The starting design was a 121-residue nanobody (VHH) modelled against an endonuclease from Alphaproteobacteria, or possibly one domain of it.

Target sequence: MRTFEPTVYILASRYRGALYTGVTSDLLARIHQHRCGTFDGYAKRRGIESLVWFERHDDIEIAIRREKTIKRWSRQWKFNTIEASNREWRDLAVDLGFSPL

Starting nanobody: QVQLVESGGGLVQAGGSLRLSCAASGFTFSGTSMGWYRQAPGKQRELVAAISSSGITNYADFVKGRFTISRGNAKNTVYLQMNSLSVEDTAVYYCATILLLRGPGGFYLYWGQGTQVTVSS

All structures and outcomes described here were predicted by a model, and none was measured. Residues are numbered sequentially along each chain, not by an antibody scheme.

The nanobody's CDR2 sat at the start of a target helix. Its S52, S53 and S54 hydrogen-bonded to target D26, and its I56 lay against target A29 and H32. CDR3 followed a target strand, with binder G103 and G105 pairing backbone to backbone with target R56 and F54. Alongside, binder L100 nestled among target E5, L27, F54 and R56, and binder R102 formed a salt bridge with target D58. Binder L47, N58, I98 and F107 covered the target's D95 to F98 stretch. This design was the first incumbent, the best so far, on which each mutant was built and against which it was judged.

S53G, in CDR2, left the score about level. The serine had hydrogen-bonded to target D26 through both backbone and side chain, whereas glycine made no lasting contact. The neighboring serines may have been enough to satisfy the aspartate. The mutation was not kept.

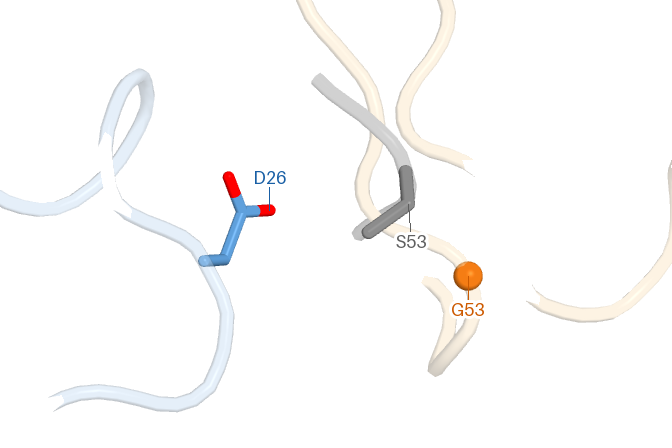
Binder S53G beside target D26, with the old side chain gray, the new one orange and target residues blue, as in all the close-ups. Throughout, dashed lines are the polar contacts of just the one model drawn; a bond that most other predictions lack is treated as absent in the text.

The CDR3 mutant R102K/F107Y was neither favored nor disfavored by the calculation. Lysine preserved the positive charge and the salt bridge to target D58. Tyrosine still lay against target D95 but no longer against L96, and binder S53 and S54 each gave up a hydrogen bond to target D26. These losses carried no evident net cost, and the starting design remained the incumbent.

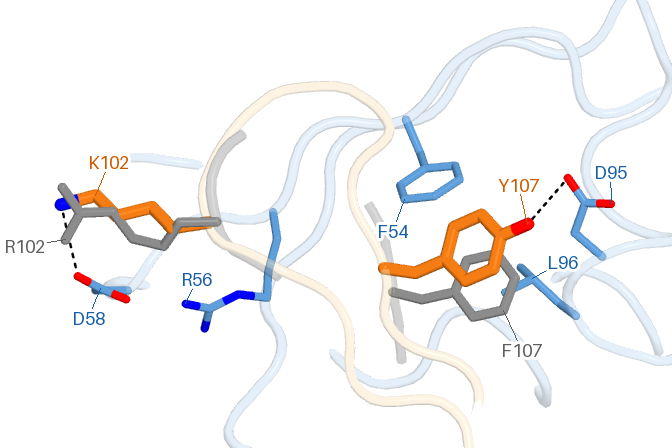
Binder R102K/F107Y with target F54, R56, D58, D95 and L96.

G105N, also in CDR3, was favored by the calculation. Glycine had offered only a backbone hydrogen bond to target F54. Asparagine kept it, added a side-chain hydrogen bond to the F54 backbone, and fitted against target W53, F54 and L92. A short amide can satisfy an exposed strand backbone while filling a little space, which probably outweighed the looser contact between binder R102 and target D58. This mutant became the incumbent.

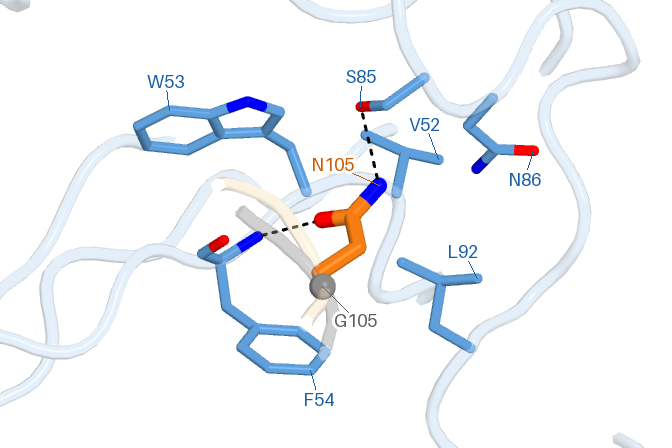
Binder G105N among target W53, F54, S85 and L92.

The CDR2 pair I56F/N58R proved superior by the score. Phenylalanine covered target A29 and H32 as isoleucine had, but with a broader, flatter surface. Arginine kept the contact with target F98 and reached the backbone of target G97 with a hydrogen bond. Binder R102 also settled back against target D58. Either mutation could have supplied the gain, and both were carried forward with G105N.

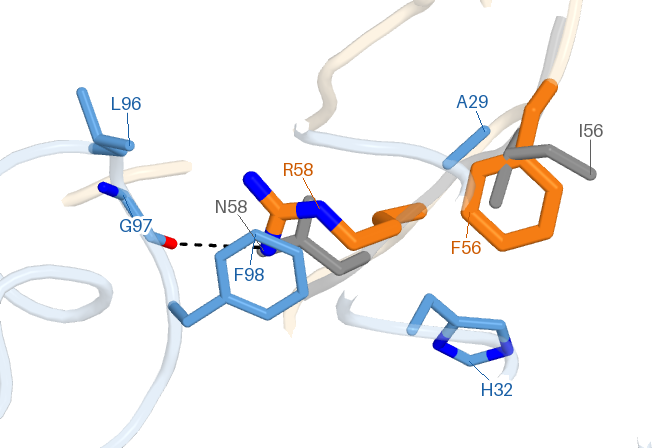
Binder I56F/N58R with target A29, H32, G97 and F98.

In CDR1, S30G made no appreciable difference to the score and was set aside. Neither serine nor glycine held a persistent contact with the target, so there was presumably little to gain or lose.

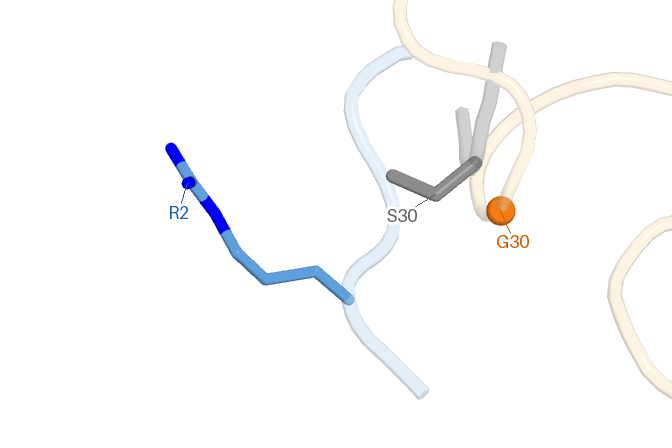
Binder S30G with target R2.

S53G, tried again on the current incumbent, came out even. In this background the serine only grazed target D26, and glycine did the same. The hydroxyl at binder position 53 again appeared dispensable, but removing it brought no advantage, so serine stayed.

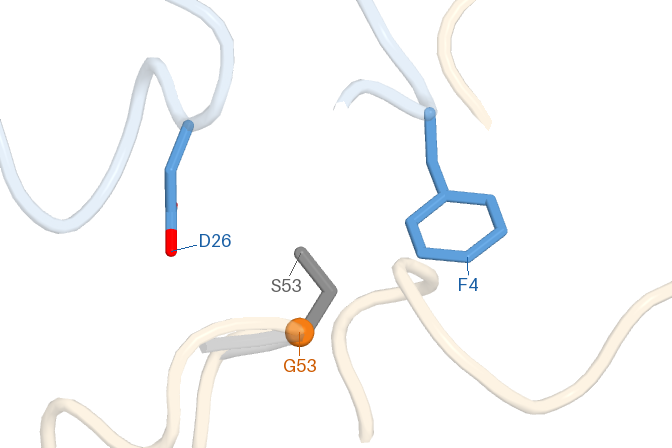
Binder S53G with target F4 and D26.

The calculation was indifferent to S53G/R58K. Binder position 53 remained at the margin of target D26, while binder S54 gained a close contact with that residue. Lysine stayed against target F98 but lacked arginine's hydrogen bond to the backbone of target G97, which suggested that the bond was either minor or compensated. The incumbent stood.

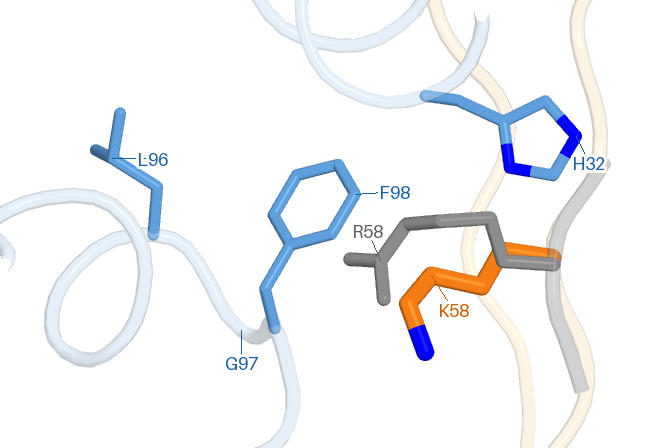
The binder's R58K mutation with target H32, L96, G97 and F98.

N105W was disfavored by the calculation. In the incumbent, the asparagine lay against target W53, F54 and L92 and hydrogen-bonded to the F54 backbone and, by now, to target S85. Tryptophan retained only a glancing contact with S85, and the nanobody shifted on the target. Binder G31 and S33 found hydrogen bonds to target R56 and E5, respectively, but binder L100 lost its hold on E5 and binder S54 its backbone bond to target D26. The indole was probably too large for the site, and asparagine was retained.

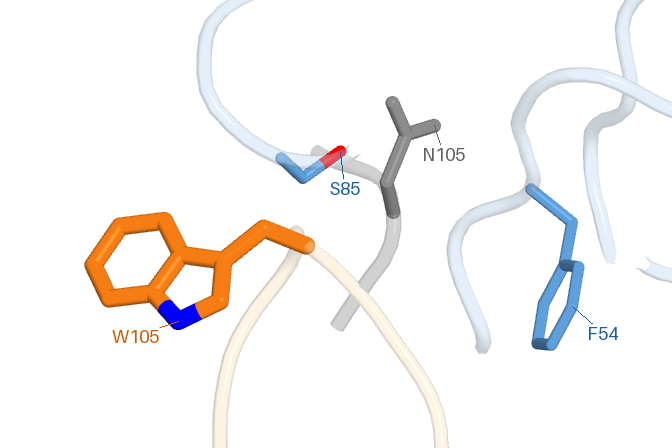
Binder N105W with target F54 and S85, the old binder superimposed on the new pose.

The CDR1 mutant T32Y scored on a par with the incumbent. Tyrosine reached target E5, where threonine had made no stable contact. However, binder L100 lost its backbone hydrogen bond to E5 and its contact with target R56. The new interaction may simply have been traded for old ones, and it was not adopted.

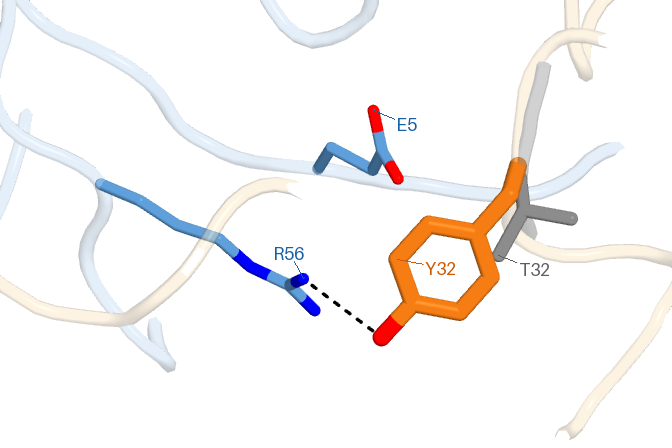
Binder T32Y with target E5 and R56.

L101S/N105F, in CDR3, was inferior by the score and was dropped. Binder position 101 only brushed target R56, whether as leucine or serine. Phenylalanine at 105 kept the backbone pairing with target F54 and rested on target F54, S85 and L92, but lost the contact with target W53 and could not make the amide's hydrogen bonds. The contacts pointed to position 105 as the likelier cause, although this mutant did not separate the two mutations.

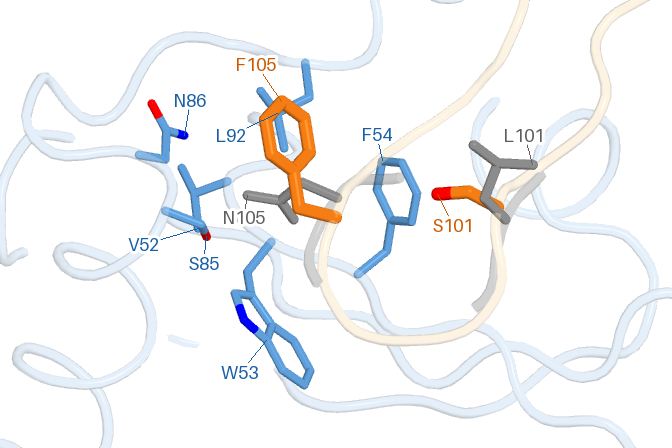
Binder L101S/N105F with target W53, F54, S85 and L92.

The calculation disfavored R58L/N105G, leaving the incumbent in place. Leucine still met target F98 but had no side-chain donor for the backbone of target G97. Glycine reduced binder position 105 to its original backbone bond with target F54. Undoing the earlier gain at 105 plausibly explained some of the decline, while leucine's share remained unknown.

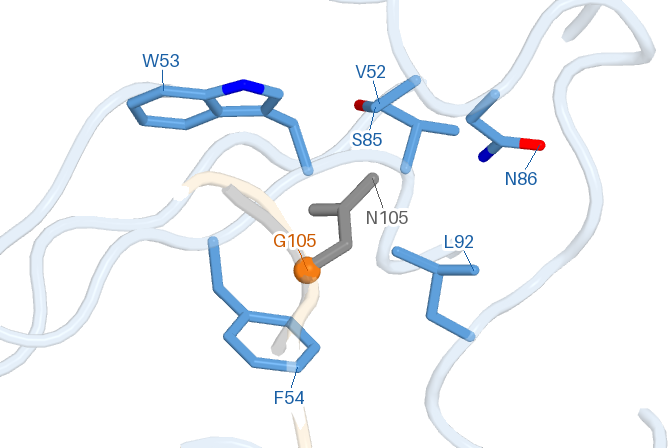
The binder's N105G mutation with target W53, F54, S85 and L92.

With G103R, in CDR3, the score was essentially unchanged. The incumbent's glycine only skimmed target F54, E55 and R56, and arginine merely skimmed F54. Elsewhere, binder R102 came near the like-charged target R56, and binder N105 lost its bond to target S85. The long side chain seemed to be tolerated without finding a partner, and it was not kept.

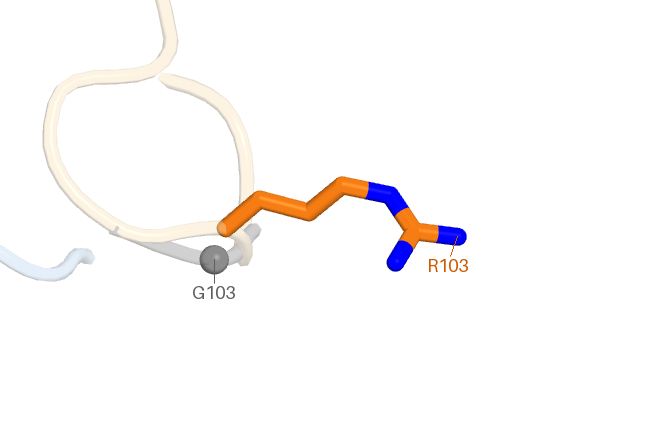
Binder G103R, with no target residue near enough to be drawn.

The CDR3 mutant I98Y/F107D was far inferior by the score. Tyrosine kept the contact with target L96 and added target L28, but aspartate abandoned the phenylalanine's place against target D95 and L96. The nanobody moved, gaining hydrogen bonds from its S33 to target E5 and from its Y37 to the backbone of target D95. Meanwhile, binder L100 parted from E5, and binder S54 lost its backbone bond to target D26. A carboxylate may have been repelled by D95, or the larger tyrosine may have crowded the interface. Neither mutation was tested alone, and both were discarded.

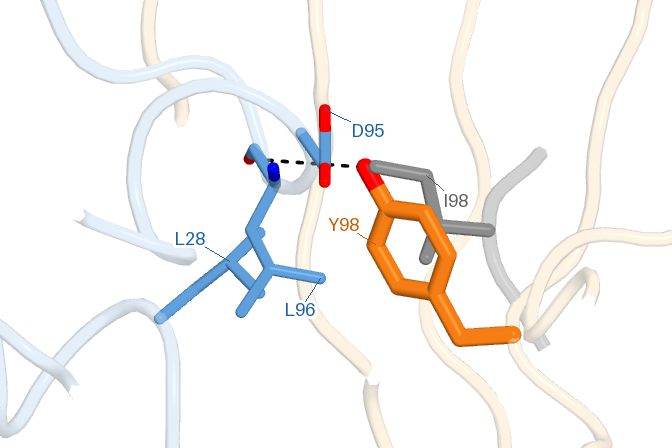
The binder's I98Y mutation with target L28, D95 and L96.

G31Y/L100Y, spanning CDR1 and CDR3, was disfavored by the calculation. Tyrosine at 31 made a firmer contact with target F4. Tyrosine at 100 touched target E5, F54, R56 and L96, but lacked leucine's contact with target L27 and its backbone hydrogen bonds to E5 and R56. Binder R102 also loosened from target D58. The ring at 100 may have displaced the CDR3 backbone, though a cost from position 31 could not be excluded. The incumbent was unchanged.

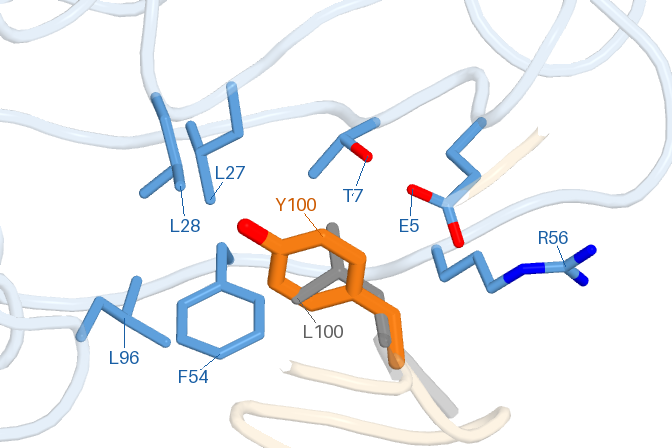
The binder's L100Y mutation with target E5, L27, F54, R56 and L96.

R58K/F107L, spanning CDR2 and CDR3, was superior by the score and became the incumbent. This time lysine kept both the contact with target F98 and the hydrogen bond to the backbone of target G97, while leucine covered target D95 and L96 as phenylalanine had. Binder L47, S52 and S54 gained contacts with target G97, L28 and D26, respectively, although binder N105 lost its bond to target S85. Smaller side chains may have let the surfaces settle closer. R58K had been neutral alongside S53G, which hinted at a role for F107L without isolating it.

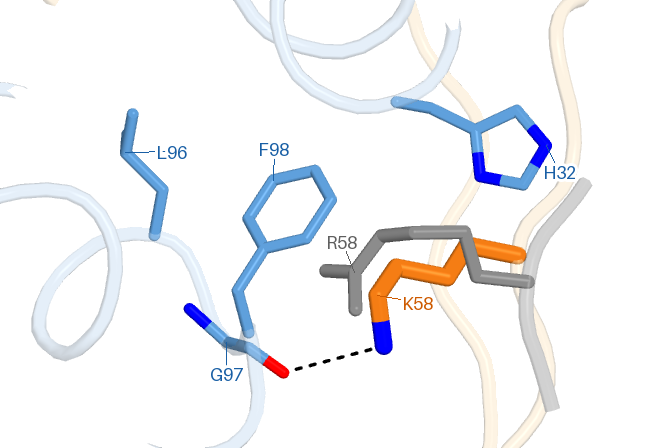
The binder's R58K mutation beside target H32, L96, G97 and F98.

N105F on its own was strongly disfavored by the calculation and was rejected. Phenylalanine lay against target S85 alone, forfeiting the contacts with target W53, F54 and L92 and the hydrogen bonds to the F54 backbone. Binder K58 lost its bond to target G97, and binder L100 slipped from target E5, which instead took hydrogen bonds from binder S33 and S53. As with tryptophan, a bulky ring apparently could not replace the compact amide without disturbing the wider interface.

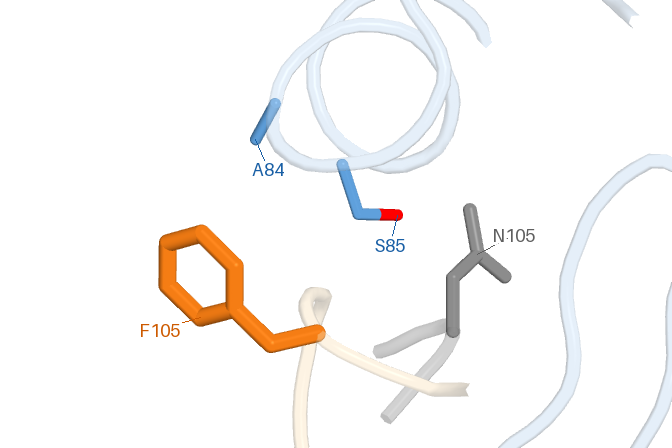
Binder N105F with target A84 and S85, the old binder superimposed on the new pose.

The best design overall was therefore I56F/N58K/G105N/F107L. It was far superior to the starting design by the score, and its interface was predicted with moderate confidence.

Final nanobody: QVQLVESGGGLVQAGGSLRLSCAASGFTFSGTSMGWYRQAPGKQRELVAAISSSGFTKYADFVKGRFTISRGNAKNTVYLQMNSLSVEDTAVYYCATILLLRGPNGLYLYWGQGTQVTVSS

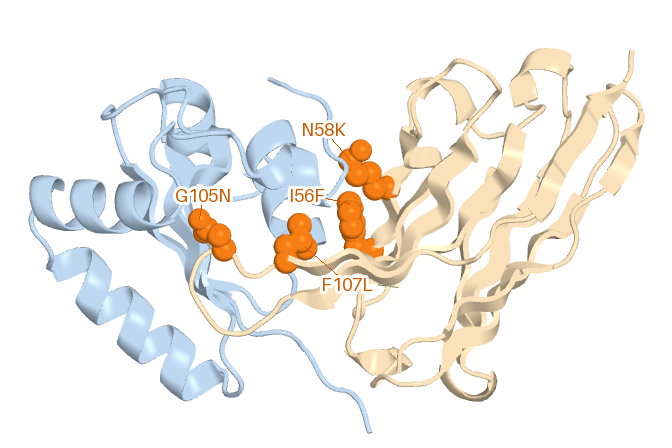
The final complex, with the target pale blue, the binder pale orange and the side chains that differ from the start as orange spheres.

Against this target, the predictions most clearly favored asparagine at binder position 105, where it bonded to the backbone of target F54 and fitted against target W53 and L92. They also favored two pairs, each judged only as a pair: an aromatic ring at 56 over target A29 and H32 with a long, basic side chain at 58 near target G97 and F98, and then lysine at 58 with a moderately sized hydrophobic leucine at 107 against target D95 and L96. The preferred design retained its L100 with backbone bonds to target E5 and R56, a positive charge at 102 facing target D58, and its small, polar S52 and S54 at target D26. The mutations tried at binder positions 30, 32, 53 and 103 mattered little. The predictions argued against aromatic residues or glycine at 105 and, less certainly because each came with another mutation, against aspartate at 107, leucine at 58, and tyrosine at 31, 98 or 100.